Q: What is the target?

A: It is a TIGR01244 family sulfur transferase from Microbaculum marinum; the sequence shown may be only one of its domains.

Target sequence: MMANIFRMEDGVFVGSQLTEADIDALPAKGFRTLVVNRPDGEADDQMSHDAARAAAQRNGLAFHYQPVESVDATEDWAVAGFRDLLDSVERPALFCCRTGNRSTLMWAQAAVSRLGVDAVIDAAAKAGCDFEPIRDIFEDLARDGGK

Q: Where does the binder sit, and what does it look like at the start?

A: The site combines acidic residues (Glu69, Glu75, Asp76, Asp130, Asp136), basic ones (Arg38, Arg98, Arg102) and greasy ones (Val71, Phe131, Pro133, Ile134, Ile137). The binder is a 65-residue minibinder that meets it mostly through helices 1 and 3. All structures and binding outcomes here are computational predictions, not measurements.

Starting binder, the first reference: MSSFERKQALLKYLLKGIIPDAEEFVSKLSEENVIEFLRKIEKLRQKPGPEDDIREEAKKYLKLN

Here is the predicted structure of the unmutated complex.
């Protein structure tokens, strides 16, 4: 069984924790980049980012380790870092964490000034993330012109 | 929105459906407590079915203050 993978926008996907076999399957799906947002050590049985990097590299995927703790997923620095990768990486790109939620939240904040509040909330909902209760976060970011 | 306000919103979101009146509950927490609880929730969520553990953790902040 593969990790859960959801499309956010053209060429940008979020996903849950990957196994080595999941990473081996990414090239056949057309992926060019893997980003790991989950810090090492959150769970005892978690694949390390070094192992994920090795698997990505042997499969010809560009790899980035950009860990963000869930408590920090709304911080300006975390959103800015996500946006930098979003704007620079070769697509299709997969951003993953434990369940996909943290990566989806950072994506939504990073993309909202470009795509609009309704669009990012709708995309997150398709990934199982009901962000309507936190619409204020996205409205505020959209007003600020995207930091 | 300040960093604190965004963390409050996130905590309210995470507690929806787990504790009653999550908005009122979160409004009474200091910034330090919001951050502490967010971190604890993430730790608790590493295992399935964390809702009862999250409710138990919330009691630390519901003491007769």
């Amino acid at each position: 069984m593969m990790a859960n993978i959801f499309r956010m926008e053209d060429g940008v996907f979020v996903g849950s924790q990957l196994t080595e076999a999941d990473i081996d399957a990414l090239p056949a799906k057309g992926f060019r980049t893997l980003v790991v947002n989950r810090p090492d050590g959150e769970a005892d049985d978690q694949m390390s980012h070094d192992a994920a990097r090795a698997a990505a590299q042997r499969n010809g995927l560009a790899f980035h380790y950009q860990p963000v703790e869930s408590v920090d997923a709304t911080e300006d620095w975390a959103v800015a870092g996500f946006r930098d990768l979003l704007d620079s990486v070769e697509r299709p790109a997969l951003f993953c964490c434990r369940t996909g939620n943290r990566s989806t939240l950072m994506w939504a904040q990073a993309a909202v000034s470009r795509l609009g509040v309704d669009a990012v909330i709708d995309a997150a909902a398709k990934a199982g993330c009901d962000f309507e209760p936190i619409r204020d976060i996205f409205e505020d970011l959209a007003r600020d012109g995207g930091k | 929105m300040s960093s604190f306000e965004r963390k409050q919103a996130l905590l309210k979101y995470l507690l929806k459906g787990i504790i009653p009146d999550a908005e009122e509950f979160v409004s009474k927490l200091s910034e330090e407590n919001v951050i502490e609880f967010l971190r604890k929730i993430e730790k608790l969520r590493q295992k399935p079915g964390p809702e009862d553990d999250i409710r138990e953790e919330a009691k630390k902040y519901l003491k007769l203050n």

## Candidate 1: positions 3, 16, 35 and 45

Q: For binding to the target, is the p.Ser3Thr, p.Lys16Arg, p.Ile35Leu, p.Arg45Tyr variant an upgrade or a downgrade?

A: A downgrade, and a large one by prediction; the reference stays. In the reference, binder Ser3 hydrogen-bonds to target Glu75, and the backbone of binder Arg45 hydrogen-bonds to target Arg98. Lys16 and Ile35 only graze Pro133 and Val71. The model can't place the variant reliably, so no single swap can be blamed.

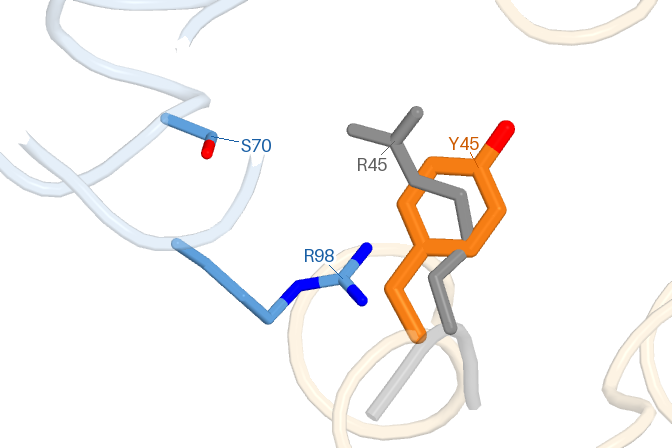
Close-up of p.Arg45Tyr near target Ser70 and Arg98, with the old side chain gray, the new one orange and target residues blue. The close-ups each come from a single predicted structure, whose polar contacts are dashed; only those that persist from model to model count as bonds in the text.

## Candidate 2: positions 35, 42 and 46

Q: Would you keep the p.Ile35Lys, p.Glu42Arg, p.Gln46Met variant or drop it?

A: Drop it; binding is predicted to suffer badly. Binder Glu42 forms salt bridges with target Arg98 and Arg102 and hydrogen-bonds to Ser70, while Gln46 hydrogen-bonds to target Arg38. The variant has no trustworthy pose. Arginine at 42 probably repels the target's arginines, but three swaps share this result.

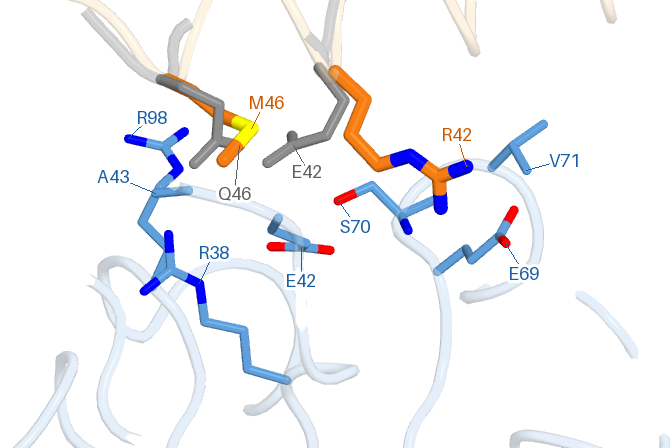
Close-up of p.Glu42Arg and p.Gln46Met, laid onto the earlier design's pose, near target Arg38, Glu42, Ser70 and Arg98.

## Candidate 3: positions 1, 6 and 39

Q: Could you possibly give me your verdict on p.Met1Lys, p.Arg6His, p.Arg39His: a help, a hindrance, or neither for binding the target?

A: A hindrance, predicted to be severe. In the reference, Met1 lies against Asp136, Ile137 and Asp140, Arg6 pairs with Asp76, and Arg39 pairs with Glu69. Histidine is shorter than arginine and often uncharged, so both salt bridges may weaken. The modelled pose is too uncertain to confirm that or to separate the swaps.

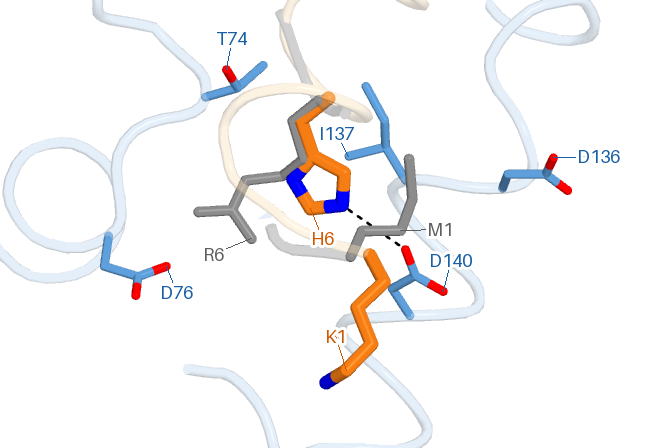
Close-up of p.Arg6His and p.Met1Lys near target Thr74, Asp76, Asp136, Ile137 and Asp140.

## Candidate 4: positions 13, 39, 42 and 45

Q: Say we engineered p.Tyr13Phe, p.Arg39Gln, p.Glu42Leu, p.Arg45Glu into the binder. Gain, loss, or no real change in binding?

A: Loss, and a large one by prediction. Tyr13 sits against Asp130, Phe131, Pro133 and Ile134 in the reference. The swaps at 39 and 42 remove the charges that pair with target Glu69, Arg98 and Arg102, a plausible reason for the drop. With no dependable pose, the four effects can't be separated.

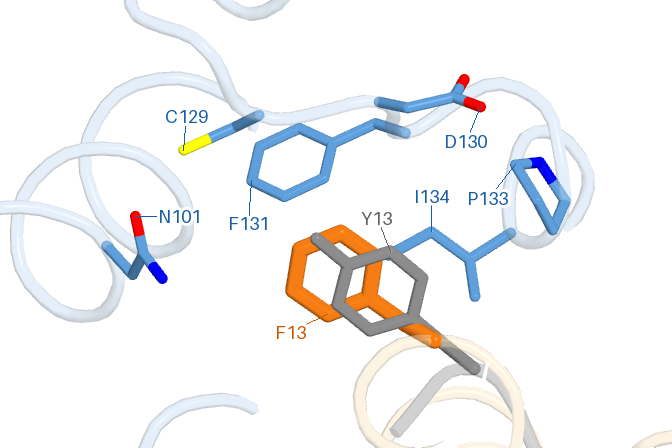
Close-up of p.Tyr13Phe near target Asn101, Asp130, Phe131, Pro133 and Ile134.

## Candidate 5: position 35

Q: Relative to the reference, would p.Ile35Ser be expected to raise or lower binding to the target?

A: Lower it, most likely. Ile35, on helix 3, lightly touches target Val71, and Ser35 does the same. Elsewhere, binder Lys7 loses its hydrogen bond to the backbone of Val71. Serine is smaller and more polar than isoleucine, so it probably suits greasy Val71 less well. The reference is unchanged.

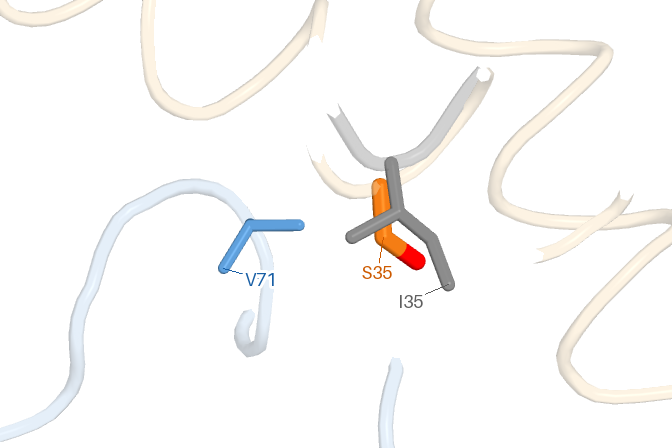
Close-up of p.Ile35Ser beside target Val71.

## Candidate 6: position 16

Q: Relative to the reference, is the p.Lys16Phe variant a tighter or a looser binder of the target?

A: Looser, by prediction. Lys16 lies in a loop and makes only slight contact with target Pro133; Phe16 has no lasting contact with the target at all. Losing so small a touch hardly accounts for the result, and the contacts offer no fuller explanation. Lys16 stays in the reference.

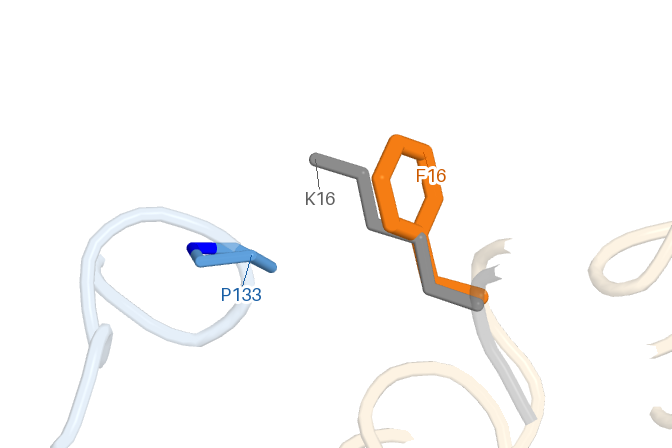
Close-up of p.Lys16Phe near target Pro133.

## Candidate 7: position 42

Q: For binding to the target, is the p.Glu42Arg variant an upgrade or a downgrade?

A: A downgrade, predicted to be large, and here the swap stands alone. Binder Glu42 bridges to target Arg98 and Arg102 and hydrogen-bonds to Ser70, despite having target Glu42 close by. Arginine reverses the charge, so the likely cause is attraction turning to repulsion. The new pose is itself unreliable.

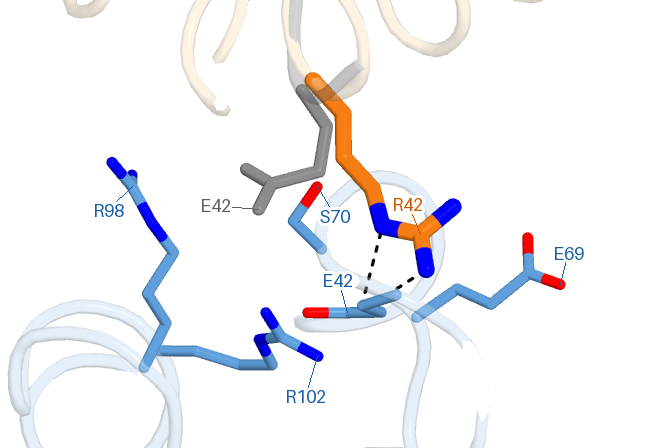
Close-up of p.Glu42Arg near target Glu42, Glu69, Ser70, Arg98 and Arg102.

## Candidate 8: position 1

Q: Would you keep the p.Met1Leu variant or drop it?

A: Drop it; binding is predicted to suffer. Yet Leu1 keeps every listed contact of Met1: it rests against target Asp136, Ile137 and Asp140, and its backbone still hydrogen-bonds to Asp140. Both side chains are greasy, so the contacts don't explain the decline. Met1 remains.

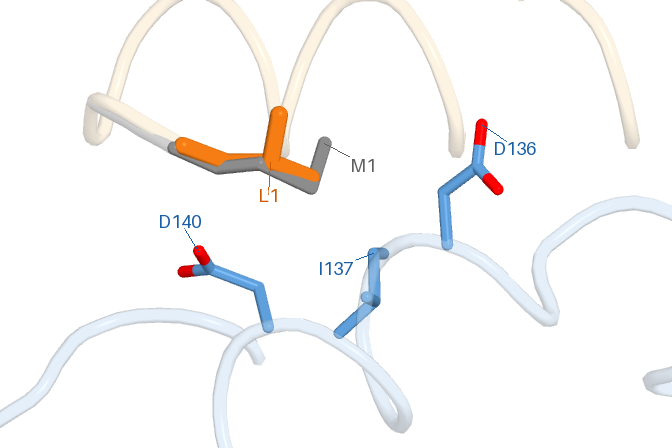
Close-up of p.Met1Leu near target Asp136, Ile137 and Asp140.

## Candidate 9: positions 16, 35 and 42

Q: Could you possibly give me your verdict on p.Lys16Glu, p.Ile35Val, p.Glu42Arg: a help, a hindrance, or neither for binding the target?

A: A hindrance, again predicted to be severe. Lys16 and Ile35 make only light contacts in the reference, while Glu42 holds the salt bridges to target Arg98 and Arg102. As p.Glu42Arg does similar harm alone, it probably contributes here. The pose is too doubtful to judge the other two.

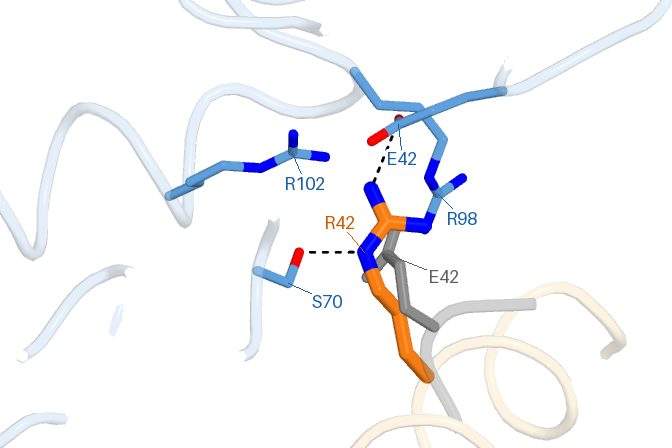
Close-up of p.Glu42Arg near target Glu42, Ser70, Arg98 and Arg102.

## Candidate 10: positions 6, 35, 42 and 45

Q: Say we engineered p.Arg6Lys, p.Ile35Lys, p.Glu42Gln, p.Arg45Met into the binder. Gain, loss, or no real change in binding?

A: Loss, by prediction. Lys6 keeps the salt bridge to target Asp76 but drops the hydrogen bond to the backbone of Thr74. Lys35 loses touch with Val71. Gln42 finds new hydrogen bonds, to target Glu42 and the backbone of Ser70 and Val71, but being neutral it can't bridge to Arg98 and Arg102, which may cost more. Met45 keeps its backbone bond to Arg98. The blame stays shared.

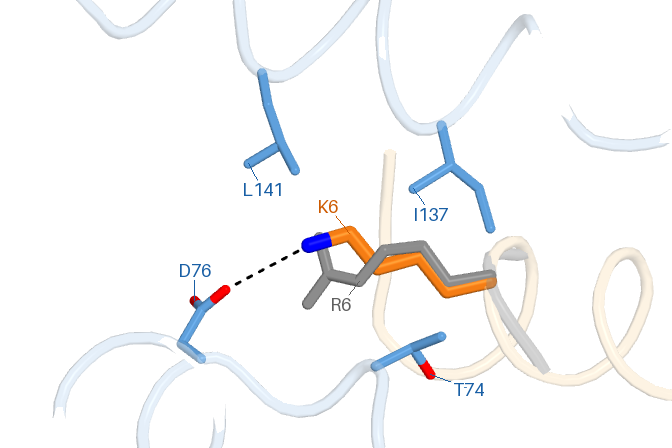
Close-up of p.Arg6Lys near target Thr74, Asp76, Ile137 and Leu141.

## Candidate 11: positions 3, 38 and 39

Q: Relative to the reference, would p.Ser3Gly, p.Leu38Phe, p.Arg39Gly be expected to raise or lower binding to the target?

A: Lower it, most likely. Phe38 covers Ser70 as well as Val71, and Tyr13 gains a hydrogen bond to Asn101. But Gly3 loses the bond to Glu75, Gly39 loses the salt bridge to Glu69, and binder Glu42 no longer pairs with Arg98. Glycine has no side chain to replace those polar contacts, a likely part of the cost.

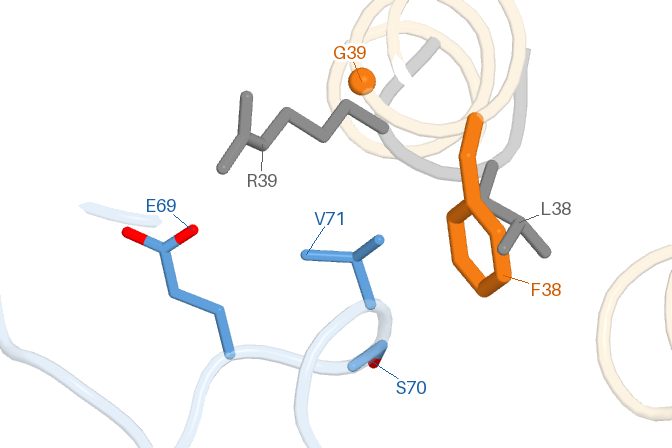
Close-up of p.Leu38Phe and p.Arg39Gly near target Glu69, Ser70 and Val71.

## Candidate 12: positions 8, 9, 16 and 60

Q: Relative to the reference, is the p.Gln8Lys, p.Ala9Gly, p.Lys16Glu, p.Lys60Asn variant a tighter or a looser binder of the target?

A: Neither; predicted affinity roughly matches the reference, which stays. Positions 8 and 60 have no lasting target contact before or after. Gly9 gives up Ile137 for a faint touch on Ile134, and Glu16 leaves Pro133. Lys12 gains a hydrogen bond to the backbone of Pro133, while Arg6 and Tyr13 lose contacts. Gains and losses may simply offset.

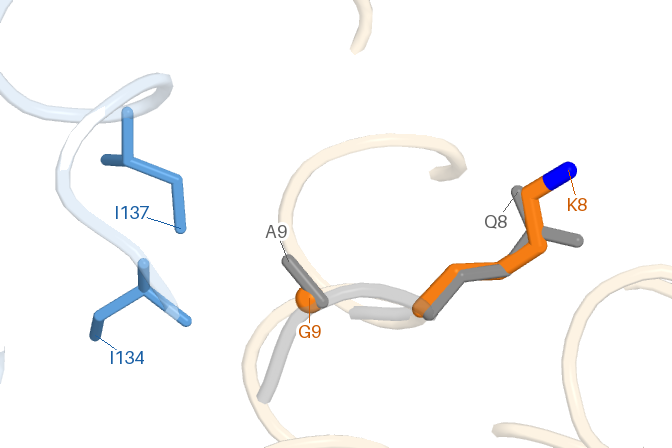
Close-up of p.Ala9Gly and p.Gln8Lys near target Ile134 and Ile137.

## Candidate 13: position 13

Q: For binding to the target, is the p.Tyr13Asn variant an upgrade or a downgrade?

A: Neither; a sideways move, by prediction. Tyr13 covers Asp130, Phe131, Pro133 and Ile134, whereas the smaller Asn13 reaches only Pro133. In exchange, Leu10 settles against Thr74 and Leu105, and Lys16 forms a salt bridge with Asp130. Those gains may compensate for the lost aromatic surface. Tyr13 stays for now.

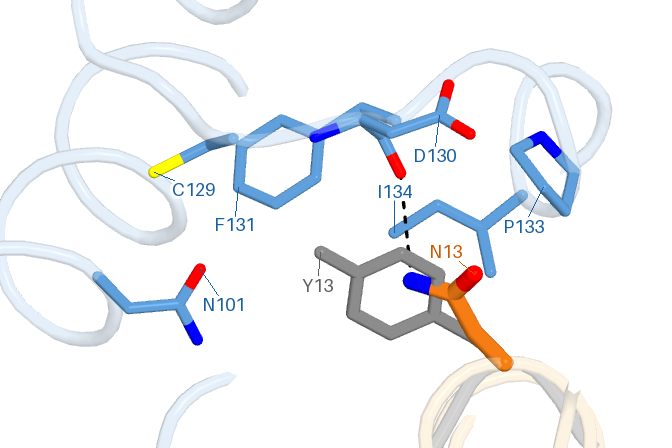
Close-up of p.Tyr13Asn near target Asn101, Asp130, Phe131, Pro133 and Ile134.

## Candidate 14: position 13

Q: Would you keep the p.Tyr13Arg variant or drop it?

A: Keep it; binding is predicted to improve. Arg13 hydrogen-bonds to target Asn101 and to the backbone of Asp130, while still lying against Phe131, Pro133 and Ile134. Leu10 also gains Thr74, though Lys7 loses its bond to the backbone of Val71. A long, positively charged side chain probably suits this mix of polar and greasy residues near an aspartate. The reference now carries Arg13.

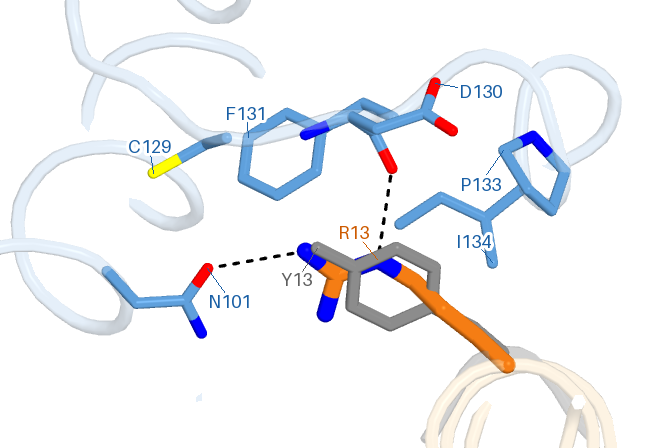
Close-up of p.Tyr13Arg near target Asn101, Asp130, Phe131, Pro133 and Ile134.

## Candidate 15: positions 2, 9 and 14

Q: Could you possibly give me your verdict on p.Ser2Thr, p.Ala9Ser, p.Leu14Glu: a help, a hindrance, or neither for binding the target?

A: A help, by prediction, so all three join the reference. Ser9 still rests against Ile137 and adds a hydrogen bond to Asp136, which alanine's side chain can't form. Positions 2 and 14 have no steady contact with the target. Ser9 offers the visible reason, but the swaps were not tested apart.

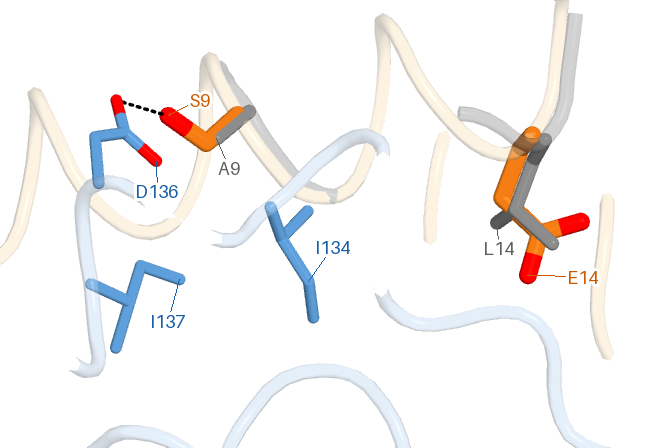
Close-up of p.Ala9Ser and p.Leu14Glu near target Ile134, Asp136 and Ile137.

## Candidate 16: positions 3, 7, 10 and 38

Q: Say we engineered p.Ser3Lys, p.Lys7Glu, p.Leu10Val, p.Leu38Ile into the binder. Gain, loss, or no real change in binding?

A: Loss, and a large one by prediction. In the reference, Lys7 pairs with target Glu75, Leu10 touches Thr74 and Leu38 covers Val71. Glutamate at 7 would set like charges against each other at Glu75, a plausible contributor. The pose is not dependable, so the share of each swap is unknown.

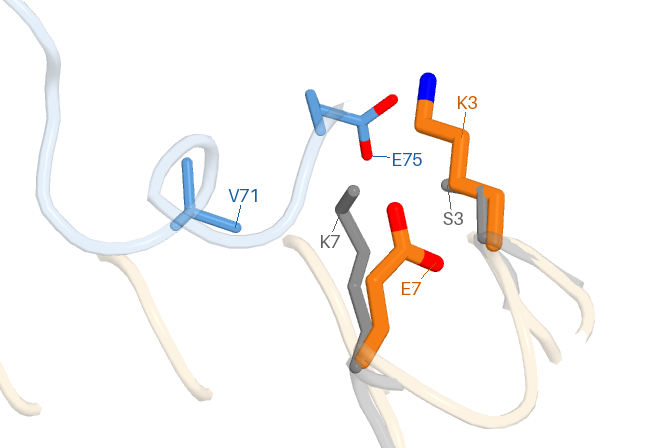
Close-up of p.Ser3Lys and p.Lys7Glu, laid onto the earlier design's pose, near target Val71 and Glu75.

## Candidate 17: positions 6, 25, 27 and 37

Q: Relative to the reference, would p.Arg6Lys, p.Phe25Tyr, p.Ser27Lys, p.Phe37Leu be expected to raise or lower binding to the target?

A: Raise it, most likely, and all four are carried forward. Lys6 keeps its positive charge and its bridge to Asp76, but loses the hydrogen bond to the backbone of Thr74. The other three positions don't steadily touch the target. Elsewhere, Lys7 regains its bond to the backbone of Val71, and Lys16 pairs with Asp130 and lies on Pro133. These gains may explain the improvement, but not which swap brings it.

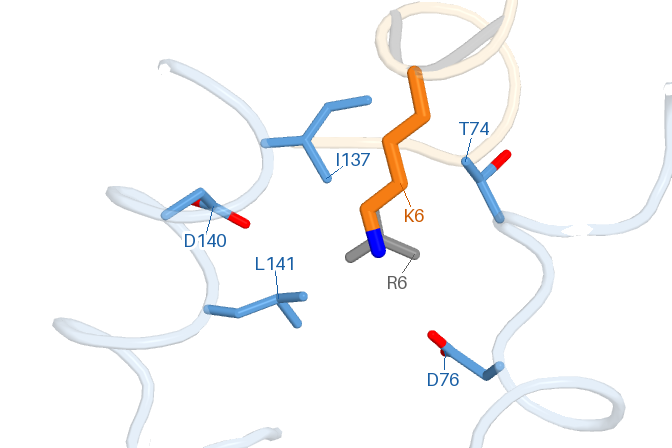
Close-up of p.Arg6Lys near target Thr74, Asp76, Ile137, Asp140 and Leu141.

## Candidate 18: position 35

Q: Relative to the reference, is the p.Ile35His variant a tighter or a looser binder of the target?

A: Looser, by prediction. His35 still sits against Val71, and Leu10 gains Ile134. However, Lys7 loses its bond to the backbone of Val71, and Lys16 loses both Asp130 and Pro133. Histidine is more polar than isoleucine, probably a poorer partner for Val71. Ile35 stays.

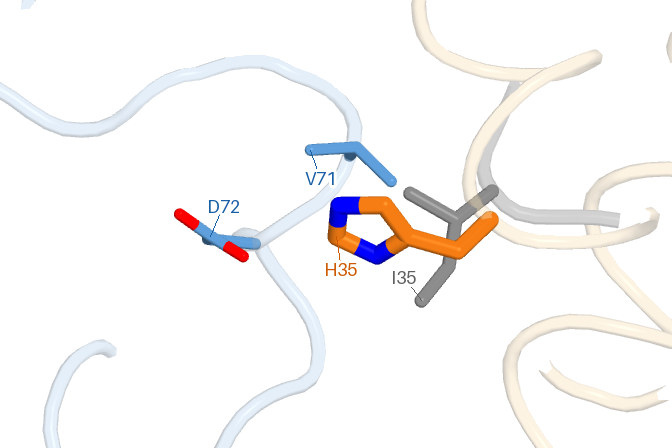
Close-up of p.Ile35His near target Val71 and Asp72.

## Candidate 19: positions 35, 42 and 45

Q: For binding to the target, is the p.Ile35Val, p.Glu42Lys, p.Arg45Gln variant an upgrade or a downgrade?

A: A downgrade, by prediction. Lys42 keeps only its contact with Ser70, losing the salt bridges to target Arg98 and Arg102, as expected when the charge flips. Val35 merely skims Val71, Gln45 loses its backbone bond to Arg98, and Lys7 and Leu38 both come away from Val71. The three swaps share the blame.

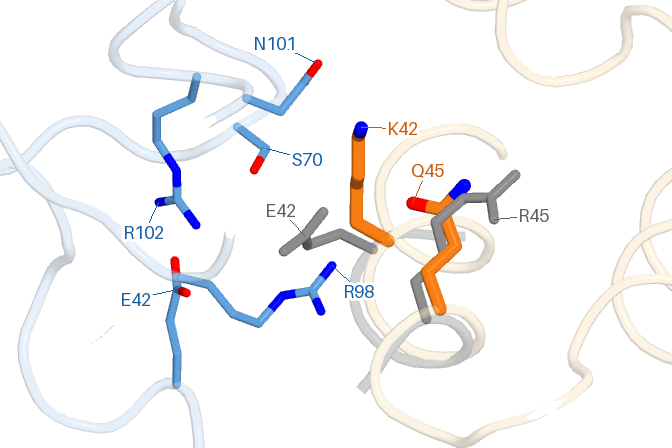
Close-up of p.Glu42Lys and p.Arg45Gln near target Glu42, Ser70, Arg98, Asn101 and Arg102.

## The design that comes out best

Q: Which design ends up on top?

A: The reference left by candidate 17. It is predicted to bind far better than the start, with a confidently modelled interface.

Final binder: MTSFEKKQSLLKRELKGIIPDAEEYVKKLSEENVIELLRKIEKLRQKPGPEDDIREEAKKYLKLN

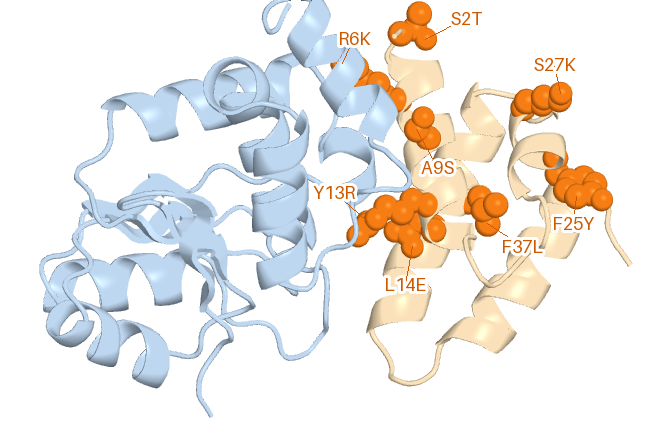
The whole final complex, with the target pale blue, the binder pale orange and the side chains that differ from the start as orange spheres.

## What this target wants

Q: What do the predictions favor in a binder?

A: On helix 3, they favor a negative charge at 42 to face target Arg98 and Arg102. Arginine there fails even alone, and every other replacement tried sits in a losing group. Keep Ile35 against Val71: serine and histidine each lose alone. Leu38 shares that greasy patch, and Arg39 pairs with Glu69, though both were changed only in groups.

On helix 1, position 13 favors a long, positive side chain that can also lie against greasy residues; arginine beats tyrosine, while asparagine merely matches it. Positive charge at 6 and 7 suits Asp76 and Glu75, and lysine is workable at 6. A small polar serine at 9 looks promising beside Asp136, with its credit still shared. Keep Met1, even though the contacts don't show why leucine is worse, and Lys16, which can pair with Asp130; phenylalanine there loses.

Above all, avoid reversing charges that already have partners, and avoid trading away Ile35.